Interviewer: The target is the chi subunit of DNA polymerase III: MKNATFYLLEKLPSEKRLPEQSSFSDDLQPHEWMACQLAADQWRAGKRVLIACESQQQAEKLDEALWQREPSQFVPHNLAGEGPRYGAPVELCWPQKRSNAPRDVLVTLLPHFADFATAFHEVIDFVPIDENLKQLARERYKSYRSVGFNLTMATPPIY

The starting binder is a nanobody, numbered sequentially rather than by an antibody scheme: QVQLQESGGGLVQAGGSLRLSCAASGSVSGIDKWGWYRQAPGKQREFVAISAGERTKYAGSVKGRFTISRDNAKNTVYLQMNSLEPEDTAVYYCNVLINRKDYWGQGTQVTVSA

Predicted complex (target, then binder):
Amino acid sequence: MKNATFYLLEKLPSEKRLPEQSSFSDDLQPHEWMACQLAADQWRAGKRVLIACESQQQAEKLDEALWQREPSQFVPHNLAGEGPRYGAPVELCWPQKRSNAPRDVLVTLLPHFADFATAFHEVIDFVPIDENLKQLARERYKSYRSVGFNLTMATPPIY
Amino acid sequence: QVQLQESGGGLVQAGGSLRLSCAASGSVSGIDKWGWYRQAPGKQREFVAISAGERTKYAGSVKGRFTISRDNAKNTVYLQMNSLEPEDTAVYYCNVLINRKDYWGQGTQVTVSA
């Protein structure tokens, strides 16, 4: 069974969770921050994770954010094309670069449905607050459904 | 099962240097992170240095004076400690992260006298 879970960004606690990461750059968007937290959760649950970014710049921003986490919250990660033969448990990719190593969970920050999502049994996506971006999320939802994913809407975990 | 053995601690005068070693044995394939931590009397254990992949990170209080390095063939991590200060006095612990689990050594005492 393939599952796609959409996390509702409008359900994030106000700014309370984001200020707790003040040791990081304040440039993380809500969905970018959430992707890092969920990737950490999936890794702790024994999963290997791919985070699909829109650009190399976004991947590098998240790579640094994961590196800057407090030592007790360390998450093994690498940019695509770096790291050991099968990569770190969490990998960050962008359209021009993705490793072929199999992974358990896709966390997608892409605006449009990606064909390679069909190789994953678990996909994590987001419903943004902006209405134009919500429409793109509705199109992704339809795409997951059309290729056989079971769809779930979820409230972000409290961190 | 993973065992960590620290060595290299001891007594040194302020301004001096020490090199700590930590050898990992047992089921040690797939080490995701090497770490050094320390605990001074009456204080909580604090982060000193991490080595993961091609990157290292240091606590602000030791940056520029301490260097973490490793020998993957020997499954050994090192901490070179230069320009030691009395405030560096602590039990130093080696740490490895394997398969989402942290393993700790028994610690080695470092004492820096004036």

Where do they meet?

Designer: The target site spans helical residues Trp43, Arg44, Asp63 and Trp67, loop residues including Arg69, Pro71, Phe74 and Pro76, and His77 on a strand. All three binder CDR loops reach it, along with framework Phe47. The structures and binding effects here are computed estimates, presumably reasonable, but never measured.

Interviewer: The first step edits the binder's aspartate 32 to glycine and threonine 56 to phenylalanine. Stronger, weaker or unchanged?

Designer: Far weaker, by prediction. In the parent, CDR1's Asp32 rests against target Pro76, while CDR2's Thr56 grazes target Trp67. The variant cannot be placed reliably, and neither edit can be blamed alone.

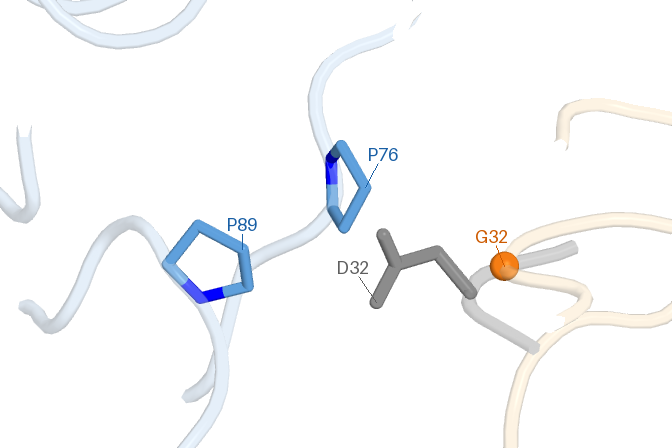
Aspartate 32 to glycine near target Pro76 and Pro89, with the old side chain gray, the new orange and target residues blue. Dashes in these pictures mark polar contacts in a single prediction; the description keeps to bonds found in a majority of the models.

Interviewer: Would leucine 97 to phenylalanine be preferred over the parent?

Designer: No, the parent is expected to bind far better. CDR3's Leu97 nestles among target Trp43, Phe74 and Pro76. No dependable complex emerges with phenylalanine, whose rigid ring may fit poorly there.

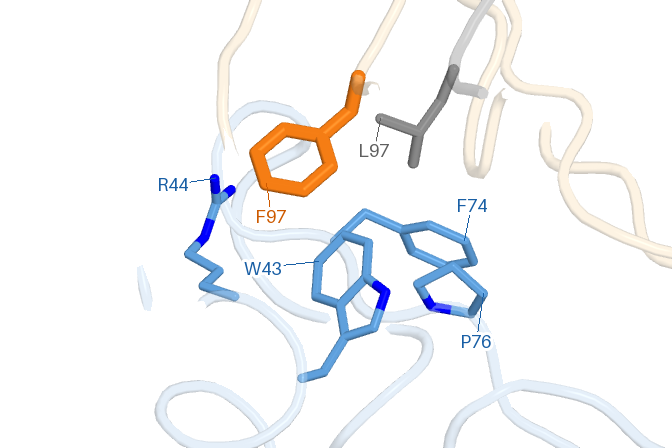
Leucine 97 to phenylalanine beside target Trp43, Phe74 and Pro76.

Interviewer: Does threonine 56 to glutamate, with arginine 100 to glutamine, outperform the parent?

Designer: Yes, predicted binding improves, making this the new parent. CDR3's Arg100 lies against target Trp43, Arg44 and Gly46; Gln100 keeps the first two and hydrogen-bonds to Trp43's backbone. Removing a positive charge beside Arg44 may also help. Position 56 still only brushes target Trp67, but the edits' contributions cannot be separated.

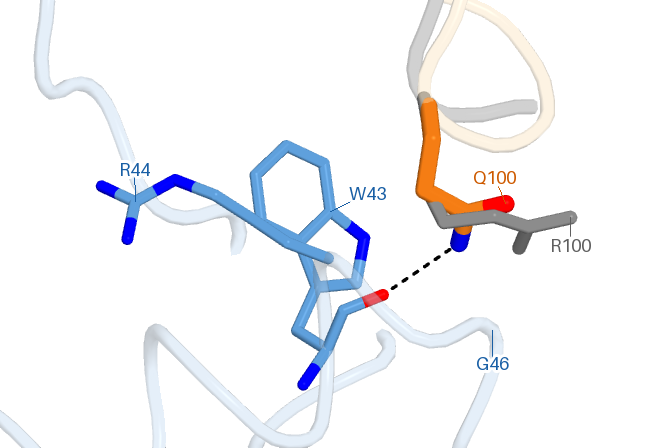
Arginine 100 to glutamine beside target Trp43, Arg44 and Gly46.

Interviewer: Is the binder stronger with arginine 55 to proline and glutamine 100 to arginine?

Designer: No, it is modelled as far weaker, with no trustworthy placement. CDR2's Arg55 forms a salt bridge with target Asp63, leans on Trp67 and hydrogen-bonds to His77. Proline's side chain cannot supply those polar links, though the step also replaces Gln100, which bonds to target Trp43.

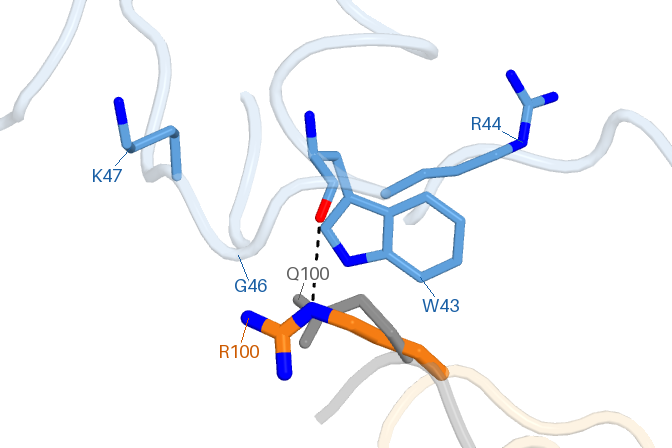
Glutamine 100 to arginine near target Trp43, Arg44 and Gly46.

Interviewer: Which way does binding move with isoleucine 50 to tyrosine and glutamine 100 to asparagine?

Designer: Sharply downward in the prediction, leaving the geometry uncertain. Tyrosine might crowd target Pro71, which CDR2's Ile50 touches, and the shorter asparagine might miss the backbone of target Trp43.

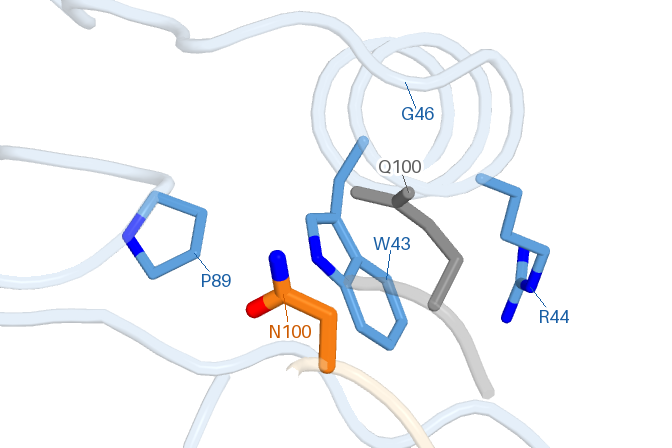
Glutamine 100 to asparagine near target Trp43 and Arg44.

Interviewer: Does lysine 57 to tyrosine compromise recognition?

Designer: Yes, predicted recognition suffers badly. CDR2's Lys57 lies along target Trp67 and hydrogen-bonds to the backbones of Trp67 and Arg69. Tyrosine lacks that flexible chain and amine tip, and yields no convincing complex.

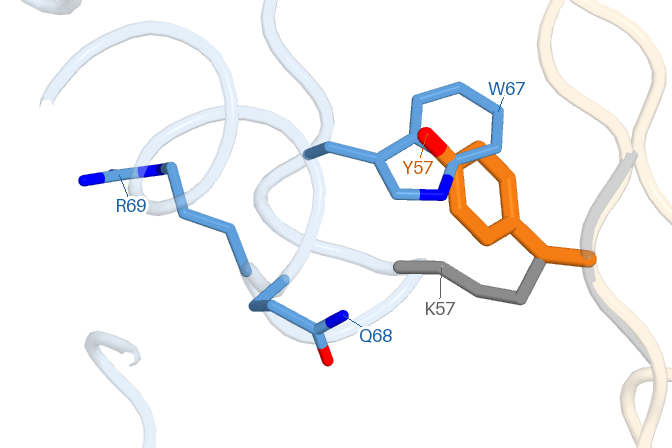
Lysine 57 to tyrosine, overlaid on the parent's pose, near target Trp67, Gln68 and Arg69.

Interviewer: And lysine 57 to valine: stronger, weaker or unchanged?

Designer: Far weaker, as computed, again without a reliable placement. Valine's short, nonpolar side chain cannot make lysine's bonds to the target backbone, suggesting that hydrophobicity alone is insufficient here.

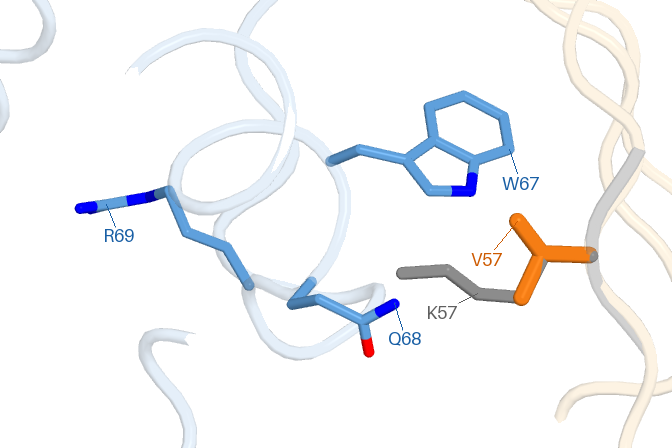
Lysine 57 to valine, overlaid on the parent's pose, near target Trp67, Gln68 and Arg69.

Interviewer: Would arginine 55 to isoleucine with lysine 57 to leucine be preferred?

Designer: No, the predictions heavily favor the parent. The variant's contacts are uncertain, but neither hydrocarbon side chain could reproduce the polar links to target Asp63, His77, Trp67 and Arg69.

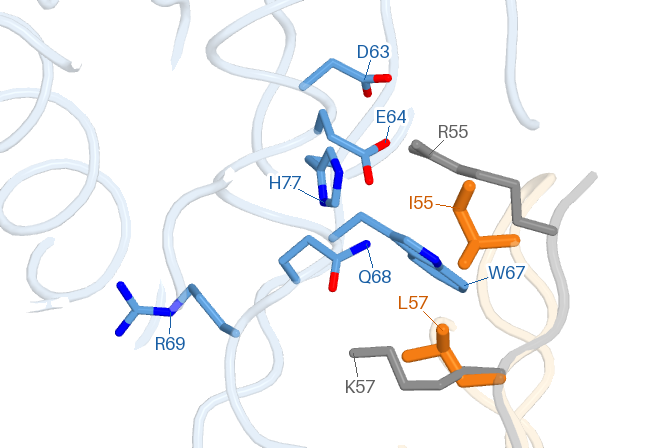
Arginine 55 to isoleucine and lysine 57 to leucine, overlaid on the parent's pose, near target Asp63, Trp67, Arg69 and His77.

Interviewer: Does leucine 97 to phenylalanine, now on the current parent, outperform it?

Designer: No, it is predicted to underperform severely. Phe97 touches target Trp43 and Phe74 but loses Pro76. Elsewhere, binder Phe47 and Ile50 leave target Pro71, and binder Ala52 leaves Phe74. Binder Ile50 gains target Trp67 and binder Lys57 a salt bridge to Glu64, apparently without compensating.

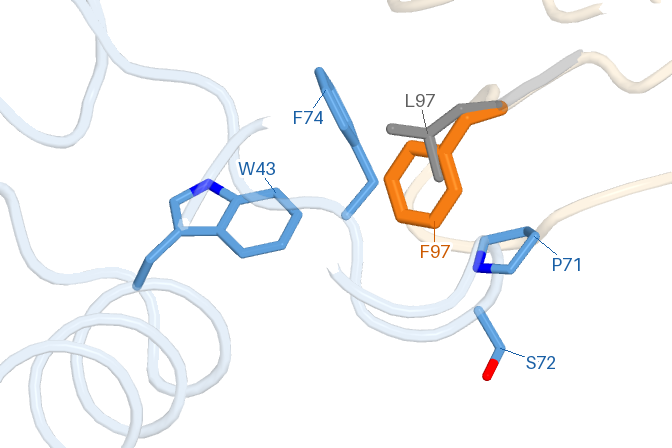
Leucine 97 to phenylalanine, with the parent overlaid on the new pose, near target Trp43, Pro71 and Phe74.

Interviewer: Does arginine 55 to lysine make a stronger binder?

Designer: No, a weaker one is expected. Lysine preserves the salt bridge to target Asp63 and the contact with Trp67, but loses the His77 hydrogen bond. Arginine's branched head probably serves both polar partners at once.

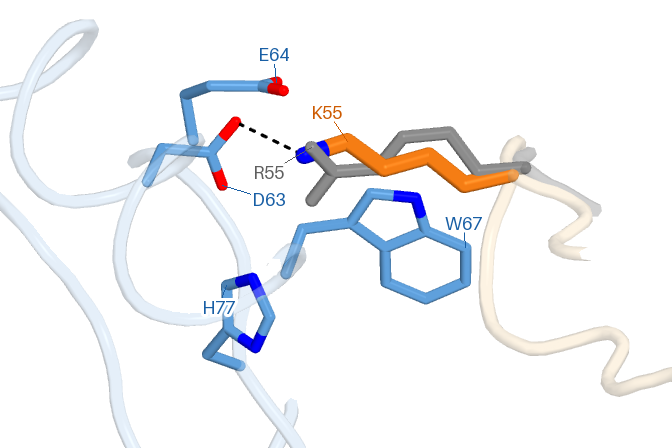
Arginine 55 to lysine beside target Asp63, Trp67 and His77.

Interviewer: Where does binding go with lysine 33 to arginine and arginine 55 to alanine?

Designer: Steeply down, by prediction, with no credible arrangement. Alanine is too small for Arg55's contacts, while the other edit may disturb the packing of CDR1's Lys33 against target Phe74.

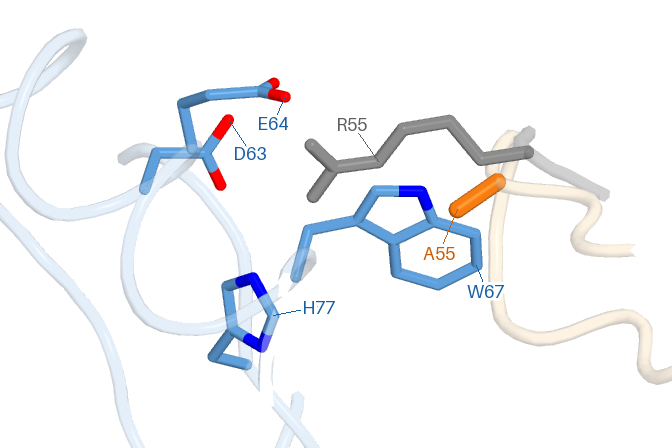
Arginine 55 to alanine, overlaid on the parent's pose, near target Asp63, Trp67 and His77.

Interviewer: Does lysine 33 to valine compromise recognition?

Designer: Yes, modelled recognition is much poorer. Valine still touches target Phe74, but binder Leu97 loses that ring, and binder Ile50 trades target Pro71 for it. Binder Lys57 gains a bond to target Gln68's backbone. Keeping one contact seems insufficient when the surrounding packing shifts.

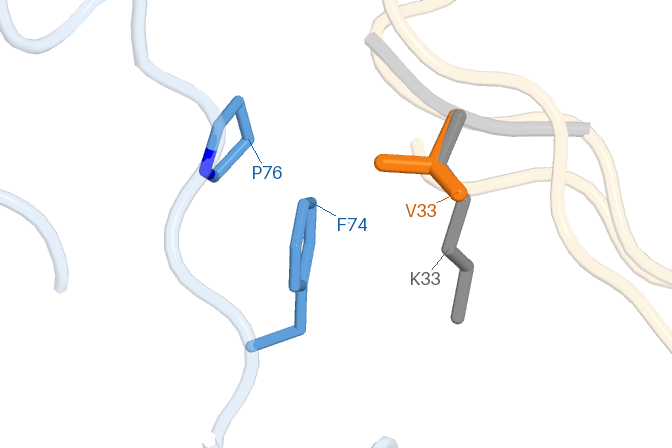
Lysine 33 to valine beside target Phe74 and Pro76.

Interviewer: How would you class arginine 55 to lysine with glutamate 56 to glutamine: stronger, weaker or unchanged?

Designer: Weaker, as predicted. Lys55 again holds target Asp63 and Trp67 but misses His77. Gln56, like glutamate, merely skims Trp67.

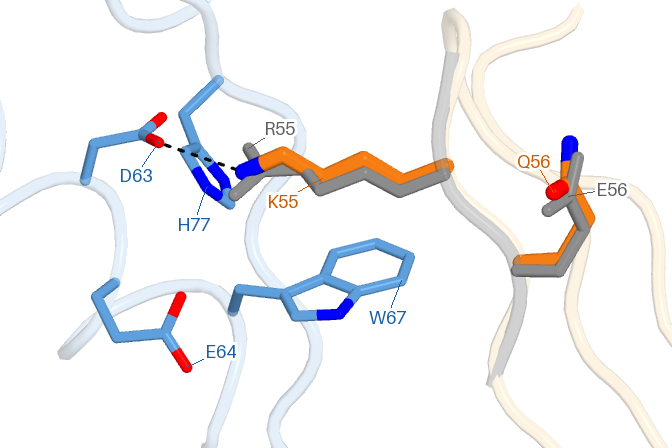
Arginine 55 to lysine and glutamate 56 to glutamine near target Asp63, Trp67 and His77.

Interviewer: Would glutamate 56 to glycine be preferred?

Designer: Yes, it is predicted to bind better and becomes the parent. Contact with target Trp67 stays marginal, so it doesn't explain the gain. Perhaps glycine's backbone freedom helps the neighboring binder Arg55 and Lys57 settle.

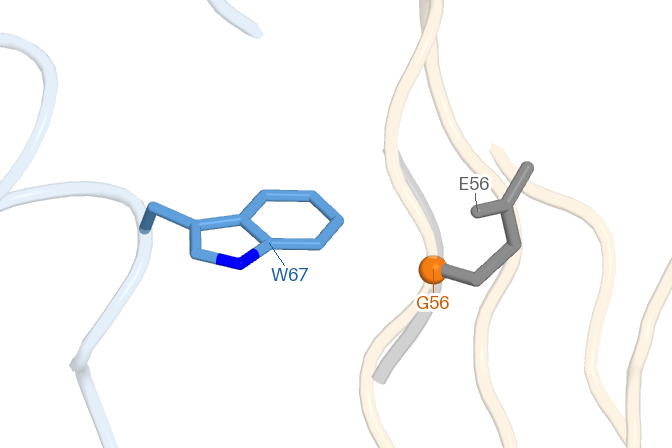
Glutamate 56 to glycine beside target Trp67.

Interviewer: Does aspartate 32 to serine with arginine 55 to serine outperform that parent?

Designer: No, computed binding falls far short, and the placement is unreliable. Binder Asp32 rests on target Pro76 and Pro89 in this parent. Serine may lose that packing, and at position 55 is probably too short to span target Asp63 and His77.

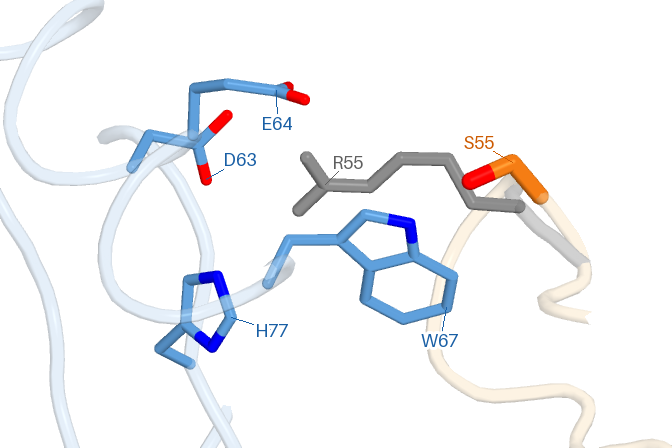
Arginine 55 to serine, overlaid on the parent's pose, near target Asp63, Trp67 and His77.

Interviewer: Is the binder stronger with glycine 56 to leucine?

Designer: No, it is expected to be far weaker. Leucine still hardly reaches target Trp67, while binder Gln100 loses its bond to target Trp43 and its contact with Arg44. Bulk here may shift how the whole nanobody sits.

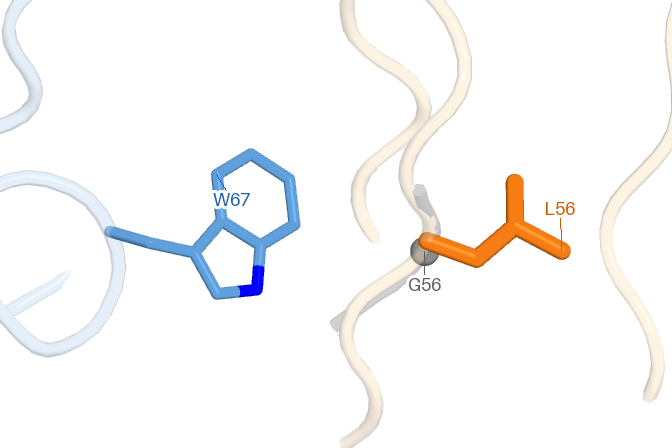
Glycine 56 to leucine beside target Trp67.

Interviewer: Which way does binding move with isoleucine 50 to aspartate and lysine 57 to asparagine?

Designer: Far downward in the prediction, with no well-defined complex. Aspartate would put a charge where isoleucine meets the target's nonpolar Pro71, and asparagine may lack lysine's reach to the target backbone. Either could be responsible.

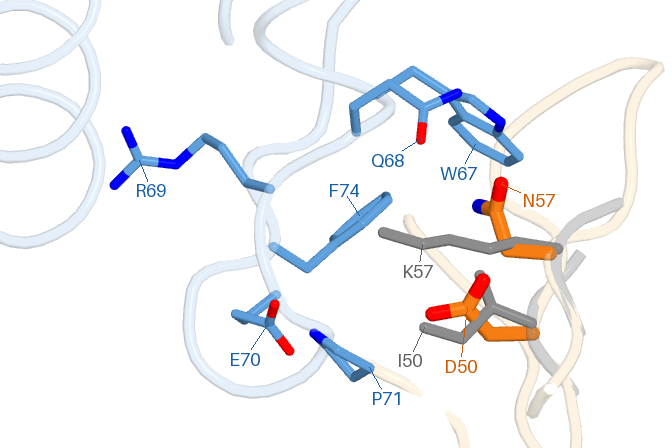
Isoleucine 50 to aspartate and lysine 57 to asparagine, overlaid on the parent's pose, near target Trp67, Arg69 and Pro71.

Interviewer: Which design comes out best overall?

Designer: The one carrying threonine 56 to glycine, by way of glutamate, and arginine 100 to glutamine. It is predicted to bind better than the start, with a confidently modelled interface: QVQLQESGGGLVQAGGSLRLSCAASGSVSGIDKWGWYRQAPGKQREFVAISAGERGKYAGSVKGRFTISRDNAKNTVYLQMNSLEPEDTAVYYCNVLINQKDYWGQGTQVTVSA

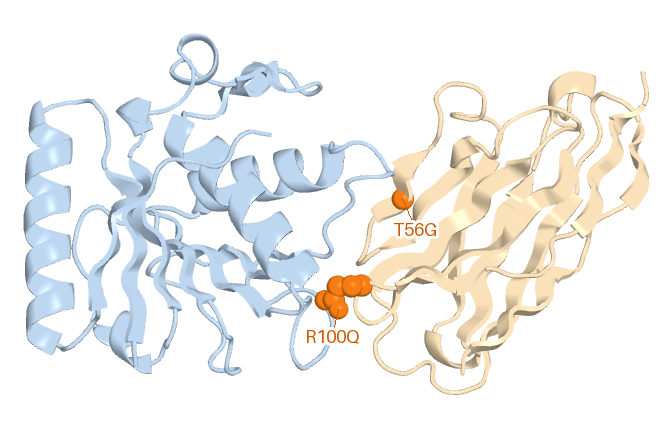
The final complex, target pale blue and binder pale orange, with the changed positions Gly56 and Gln100 as orange spheres.

Interviewer: What does this target want from a binder?

Designer: The predictions favor two long, positive binder side chains against target Trp67: Arg55, linking target Asp63 and His77, and Lys57, bonding to the target backbone. Glycine does best between them. The best design also has neutral Gln100 bonding to target Trp43's backbone, though that edit's benefit is never isolated.

They also favor preserving the binder's packing: Phe47 and Ile50 on target Pro71, Lys33 and Ala52 on target Phe74, Asp32 on target Pro76 and Pro89, and Leu97 among target Trp43, Phe74 and Pro76. They argue against replacing binder Arg55, even with lysine, and against tyrosine or valine at 57, valine at 33, leucine at 56 and phenylalanine at 97.